# Substitutions in a minibinder against a PD-(D/E)XK endonuclease-like protein

The target is a PD-(D/E)XK endonuclease-like domain-containing protein from Desulfovibrionales.

Target sequence: MKILSITQLPVQPEFDFPTFLFLSQIEELGPRDMIAVLDVWEKWLPLLKVYKLGDRKEHVVVFLESEVEDQVDEIWKQSPSEGFKHEAIAQTMIMGTLKALMPELGEKQCAPVPEPTKPLCRTLEKIGLNLQDSGALDRKYATITPYPHRYGCERCHLKDSCIKNMNLDLGGIMKSQPKAE

Starting binder: MSVMQQILAVLDELDRVIARLAAARRSGSPAAERELEELKRLFRRLLRLARQLYAEGSAEFRSFERAYEHVQA

Here is the predicted structure of the unmutated complex.
Amino acid sequence: MKILSITQLPVQPEFDFPTFLFLSQIEELGPRDMIAVLDVWEKWLPLLKVYKLGDRKEHVVVFLESEVEDQVDEIWKQSPSEGFKHEAIAQTMIMGTLKALMPELGEKQCAPVPEPTKPLCRTLEKIGLNLQDSGALDRKYATITPYPHRYGCERCHLKDSCIKNMNLDLGGIMKSQPKAE
Amino acid sequence: MSVMQQILAVLDELDRVIARLAAARRSGSPAAERELEELKRLFRRLLRLARQLYAEGSAEFRSFERAYEHVQA
Repeated sequence: MKILSITQLPVQPEFDFPTFLFLSQIEELGPRDMIAVLDVWEKWLPLLKVYKLGDRKEHVVVFLESEVEDQVDEIWKQSPSEGFKHEAIAQTMIMGTLKALMPELGEKQCAPVPEPTKPLCRTLEKIGLNLQDSGALDRKYATITPYPHRYGCERCHLKDSCIKNMNLDLGGIMKSQPKAE
Repeated sequence: MSVMQQILAVLDELDRVIARLAAARRSGSPAAERELEELKRLFRRLLRLARQLYAEGSAEFRSFERAYEHVQA
């Protein structure tokens, strides 16, 4: 019954304002709205978990505790517009954490999704996560990727027609950059 | 005009319908039934638009689905 080692990483992401504006589709944010966003960000930071898994072929998993997605679901009931905005805050935190861990990811590199091996799946279960058949985690705000970054846009440079140039692969979330039709 | 712009517009309209539904329920108005049906119609439109931009397993699409499920309950 083999599981991988689990090491908590001390990571504190900085709020990346441009990423938030892109994800929320807001053109500009007034001071009161900025304060409200930062208050939510500060409230959610203690719910962020970052673990390094394994010793040789390491992975990192970054996720927000389910309380966050429960709160976002409640917000959606009252205001879908606010729900969408709060979604962007959570995703900004995940992306900012990956950026802090792997600065090479930048705007143009994808964080590859690992194959779900039995040791990896067992290890994720120990920290309360399940890797689904699709390759996605069963937590809405979560991602897992090789660490340190071993496959990036360099392997994908032949596909660099740039549809994905602003994106990180967040646990099966494809890049959310819409194209005008 | 763009699919994303249509999504944002539907979100704004949903905010207004939710407010009207809540008001109609507080007053016991028969308009509540009409507003609930409008809410369901708008969520169905939102899901159709979202399928054009998001993978069905993505966090964004799952948020839209969960919101619709709550409305139906």

All structures and binding outcomes described here are computed, and none has been measured.

## Helix 1 and the surface around target W76 and F84

The starting binder serves as the template for trial 1, which makes L11A in helix 1, where leucine rests against target W76, P80 and F84. This change is predicted to decrease affinity sharply, and no reliable binding pose emerges. Alanine is probably too short to fill the space between these nonpolar rings.

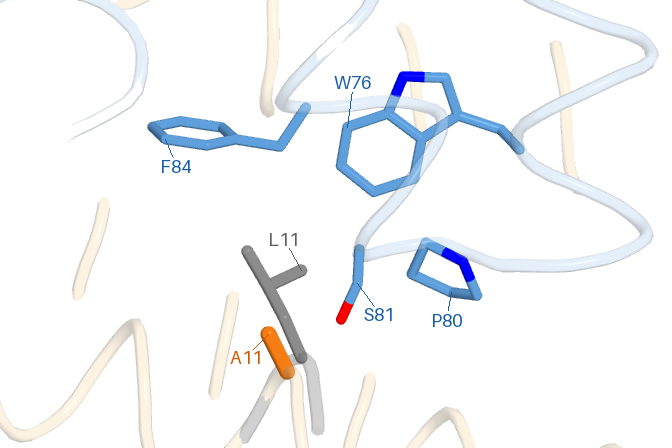
L11A overlaid on the template's pose near target W76, P80, S81 and F84, with the old side chain gray, the new one orange and target residues blue. Throughout, dashed lines are the polar contacts of just the one model drawn; the text counts only contacts that most of the models share.

Trial 2 combines D12Y in helix 1, Q52V in helix 2 and F64Y in helix 3. D12 hydrogen-bonds to target S81, Q52 has no consistent partner, and F64 lies against target W76 and F84. For predicted binding, the combination is very harmful. The binder adopts a different pose, with Y12 making no stable contact, V52 meeting target F22 and Y64 grazing target M174. The lost hydrogen bond or a hydroxyl in a nonpolar site could each contribute.

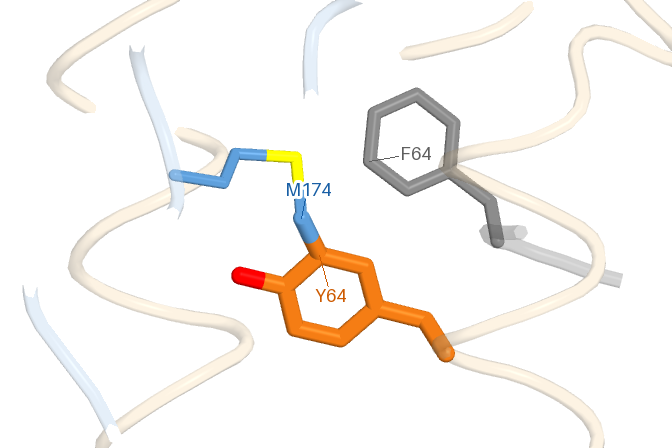
F64Y near target M174, with the template overlaid on the new pose.

## Polar contacts and the flanking loop

Trial 3 makes D12S, the loop substitution S58G, and R66H in helix 3. Besides the bond from D12 to target S81, these positions supply the contact of S58 with target I173 and the salt bridges of R66 with target E69 and D73. With these changes, the binder is expected to hold the target far less firmly. Its placement is uncertain. Histidine is shorter than arginine and mostly uncharged, so it may fail to engage the acidic pair, although its effect is not isolated.

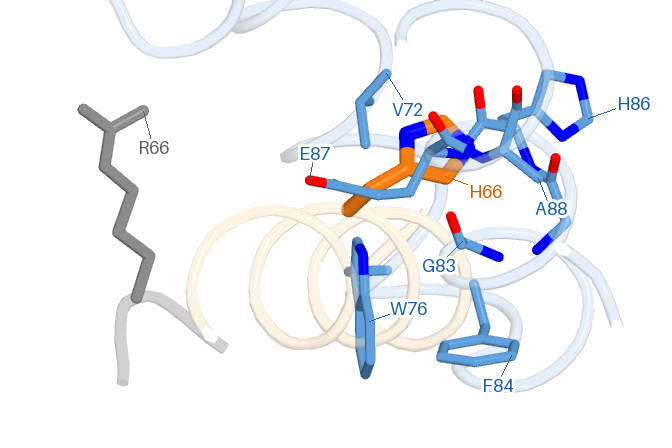
R66H overlaid on the template's pose, with target residues including V72, W76, F84 and E87.

Trial 4 introduces D12T, L53F in helix 2 and R62T in helix 3. D12 bonds to target S81, L53 contacts target P178, and R62 skims target L137, D138 and K140. Taken together, the substitutions appear in the prediction to disfavor binding strongly, leaving no dependable pose. This variant shares the loss of D12 with the previous two, but accompanying changes prevent assigning the cause to it.

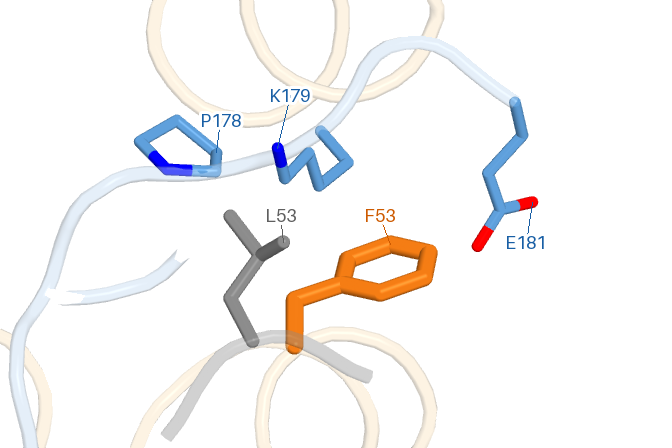
L53F overlaid on the template's pose beside target P178, K179 and E181.

Trial 5 places Y54P in the loop and E60D and R62M in helix 3. The original contacts are all light: Y54 with target F84, E60 with target E87 and Q91, and R62 with target L137, D138 and K140. Swapping these in yields a much weaker predicted binder with no settled pose. Such marginal contacts hardly explain the loss, though proline may distort the backbone leading into helix 3.

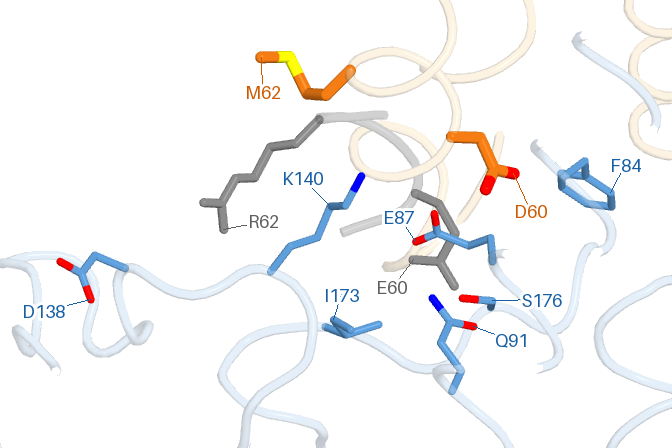
E60D and R62M overlaid on the template's pose near target F84, E87, Q91, D138 and K140.

## Helix 3 at target E87 and K140

Trial 6 tests S63G in helix 3, where serine sits against target W76 and hydrogen-bonds to target E87 and K140. As a variant of the template, S63G is modelled as a far weaker binder. G63 only brushes E87 and K140, and the pose shifts, costing binder D15, L53 and A59 their packing against target S81, P178 and K140, respectively. The serine hydroxyl likely holds the helix in register, and glycine may also loosen the helix itself.

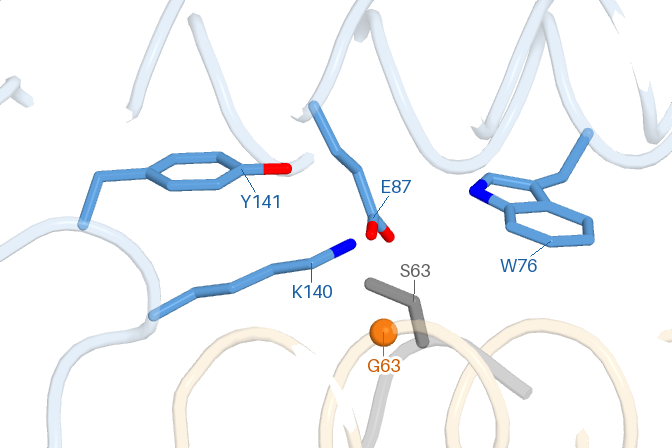
S63G with target W76, E87, K140 and Y141.

Trial 7 pairs S63G with M4F and L14A in helix 1, where M4 contacts target Q25 and P178 and L14 contacts target P80. These changes greatly decrease the computed affinity. In a shifted pose, F4 meets target Q25 and F84, A14 still reaches P80, and binder F43 joins it there. G63 again scarcely engages target E87 and K140, and binder L53 leaves P178. Since S63G causes a large loss alone, the other substitutions can only be said not to rescue it.

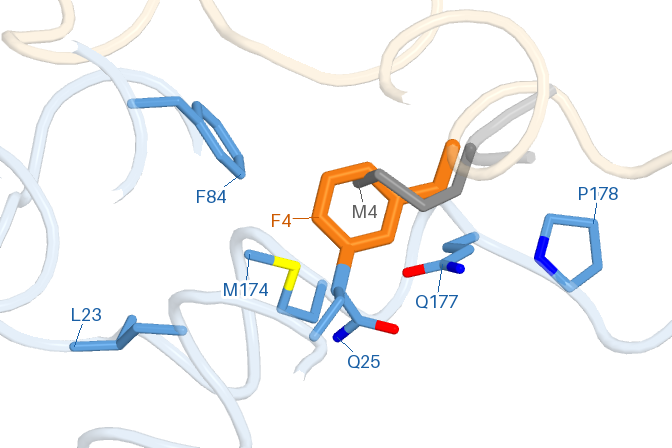
M4F with target residues including Q25, F84, M174 and P178.

Trial 8 makes E60D, S63A and A67Y, all in helix 3. E60 lightly touches target E87 and Q91, S63 bonds to target E87 and K140, and both S63 and A67 lie against target W76. The set is predicted to be highly detrimental to binding, and no credible pose is found. Alanine cannot replace the serine's hydrogen bonds, and tyrosine may be too bulky beside W76.

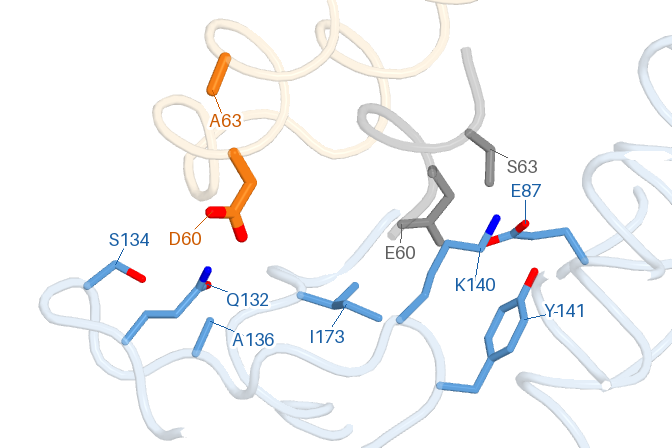
E60D and S63A overlaid on the template's pose, with target residues including E87, K140 and Y141.

Trial 9 makes E60Q alone, replacing the glutamate at the fringe of target E87 and Q91. With E60Q, the binder is predicted to hold the target more firmly, and this variant becomes the template. Q60 nestles against target F84 and E87 and forms a backbone hydrogen bond with E87, while binder L53 no longer packs against target P178. Removing a negative charge beside E87 plausibly relieves repulsion while preserving the side chain's length and polarity.

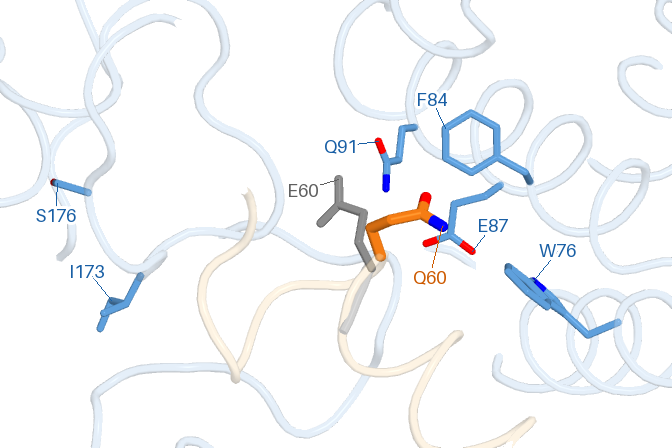
E60Q with target residues including W76, F84, E87 and Q91.

## The loop and helix 3 near target F84

Trial 10 combines L53V, Y54F and F64M. L53 now just reaches target Q177, Y54 grazes target F84, and F64 contacts target W76 and F84. As a group, the substitutions appear to favor binding in the model, and all three are carried forward. V53 has no steady partner, F54 settles against F84, and M64 retains W76. Binder M4 also gains F84, while Q60 trades its contacts with F84 and E87 for a hydrogen bond to target Q91. A ring without a hydroxyl may suit F84 better, with flexible methionine leaving it room, but no single change can be credited.

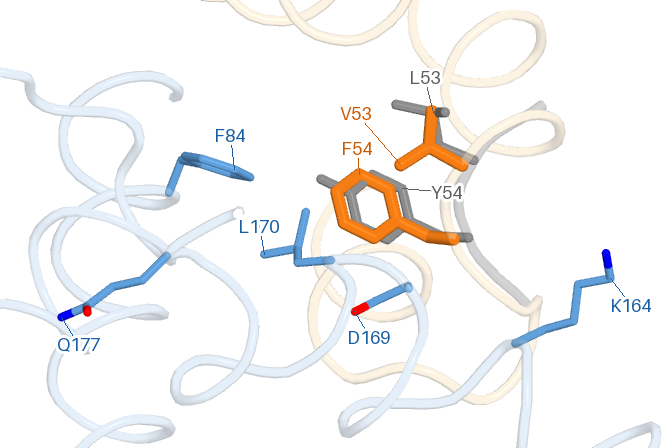
Y54F and L53V with target F84, K164, D169, L170 and Q177.

Trial 11 introduces F54L, A55N and R66T. F54 contacts target F84, its loop neighbor A55 has no regular partner, and R66 bridges target E69 and D73 while lying against target K140. Once these are swapped in, the binder ends up far weaker by prediction and lacks a trustworthy pose. Losing both the aromatic contact and the salt bridges is a plausible cause.

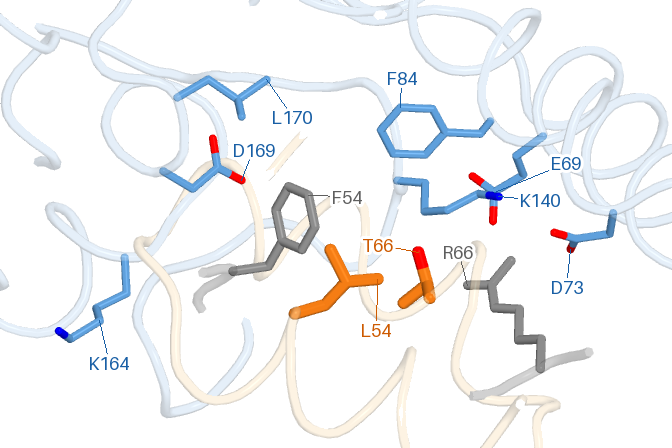
R66T and F54L overlaid on the template's pose, with target residues including E69, D73, F84 and K140.

Trial 12 tests Q60K, replacing the glutamine bonded to target Q91. This variant is predicted to bind about as well as the template, which stays unchanged. K60 keeps the Q91 bond, adds one to the backbone of target L23, and lies along target F84, E87 and I173. These extra contacts bring no evident benefit, suggesting that a long polar side chain without negative charge is sufficient.

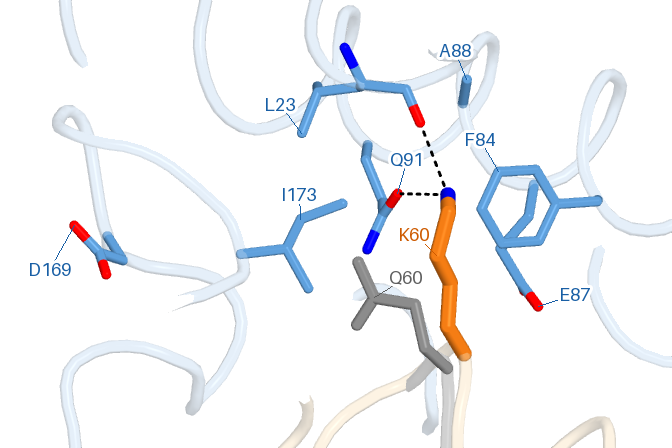
Q60K with target residues including L23, F84, E87, Q91 and I173.

## Helix 1 along target P80

Trial 13 makes L11I, where leucine now contacts target W76, P80, S81 and F84. The change markedly decreases predicted affinity, and the binder cannot be placed reliably. Isoleucine matches leucine in size but branches nearer the backbone. Together with L11A, this suggests that the site depends on shape as well as nonpolar volume.

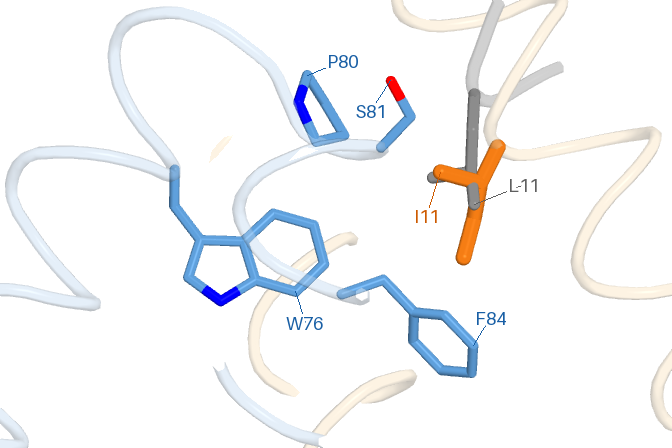
L11I overlaid on the template's pose near target W76, P80, S81 and F84.

Trial 14 makes I18F farther along helix 1, where isoleucine meets target Q78 and P80. For predicted binding, I18F is essentially inconsequential, and it is not retained. F18 keeps both contacts and adds target K77. The position probably lies at the rim, where a larger group fits without adding much.

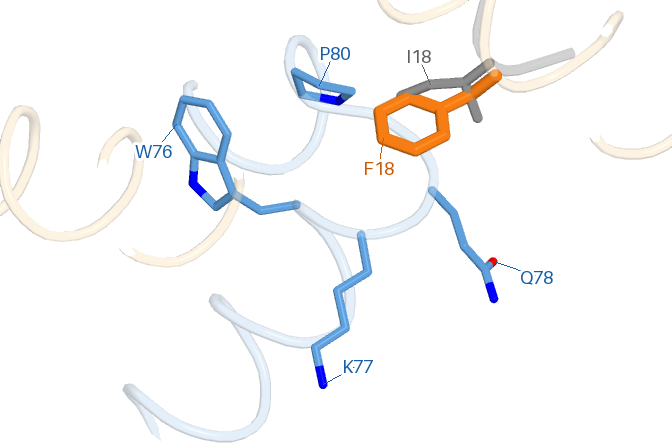
I18F with target W76, K77, Q78 and P80.

## Contacts across helices 1 and 3

Trial 15 combines D12W, S58Q and S63Y. In this template, D12 and S58 only brush target S81 and D169, respectively, whereas S63 touches target W76 and bonds to target E87 and K140. With these substitutions, the modelled binder holds the target much less firmly and has no well-defined pose. Tyrosine may overfill the space that serine occupies, though the bulky W12 could also interfere.

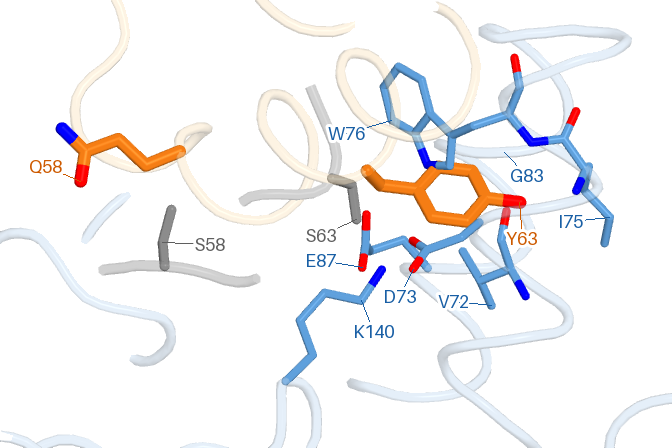
S63Y and S58Q overlaid on the template's pose, with target residues including D73, W76, E87 and K140.

Trial 16 makes L14K, Q60L and R62S. L14 rests on target P80, Q60 bonds to target Q91, and R62 bonds to the backbone of target L137 and lies against target K140. Jointly, they appear to disfavor binding heavily, with no convincing pose computed. A charge arrives at a nonpolar contact while two hydrogen-bonding groups are removed or shortened, and any of these could matter.

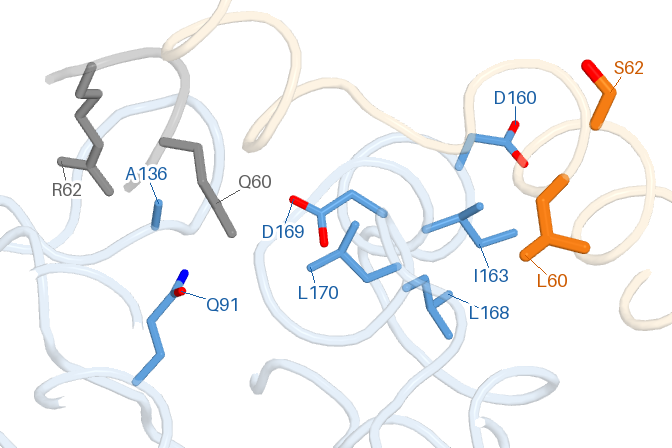
Q60L and R62S overlaid on the template's pose, with target residues including Q91, A136 and D169.

Trial 17 introduces L8M, D15A and M64L. In helix 1, L8 contacts target Q25 and F84, and D15 hydrogen-bonds to target S79 and to both the side chain and backbone of target S81. M64 lies against target W76. Swapping in all three gives a far weaker predicted binder whose pose is unresolved. D15A is the most drastic change chemically, since alanine can make none of those bonds, but it is not tested alone.

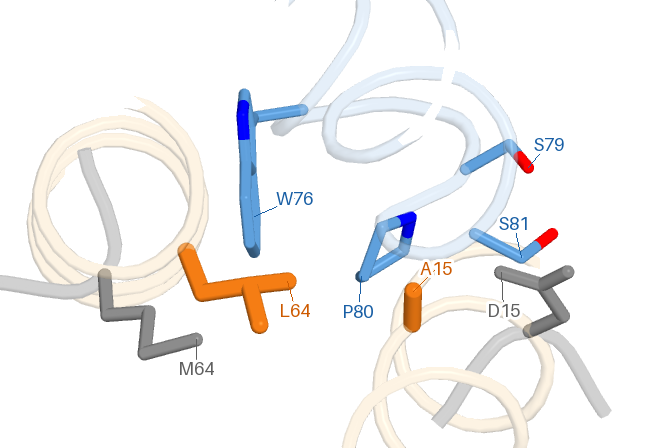
D15A and M64L overlaid on the template's pose near target W76, S79, P80 and S81.

## The resulting interface

The best design is the variant from trial 10, carrying L53V, Y54F, E60Q and F64M. It is predicted to bind far better than the starting binder, with a confidently modelled interface.

Final binder: MSVMQQILAVLDELDRVIARLAAARRSGSPAAERELEELKRLFRRLLRLARQVFAEGSAQFRSMERAYEHVQA

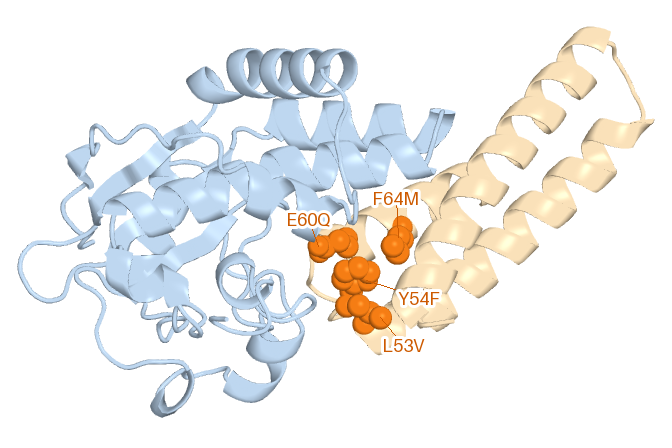
The whole final complex, with the target pale blue, the binder pale orange and side chains that differ from the start shown as orange spheres.

The predictions favor nonpolar coverage of target W76, P80 and F84. Leucine at binder position 11 is central, supported by M4, L8, L14, F54, M64 and A67, while position 18 accepts isoleucine or phenylalanine. Around this patch, they favor a small hydroxyl at binder position 63 for target E87 and K140, and glutamine or lysine at position 60 for target Q91. The modelled contacts also support keeping binder D15 for target S79 and S81, R62 for the backbone of target L137, and R66 for target E69 and D73, although these positions are changed only in combinations.

The clearest features to avoid are a shorter or β-branched side chain at binder position 11, glycine at 63 and a negative charge at 60. Bulky rings at binder positions 63 and 67 and proline at 54 are also suspect, on the weaker evidence of combined substitutions.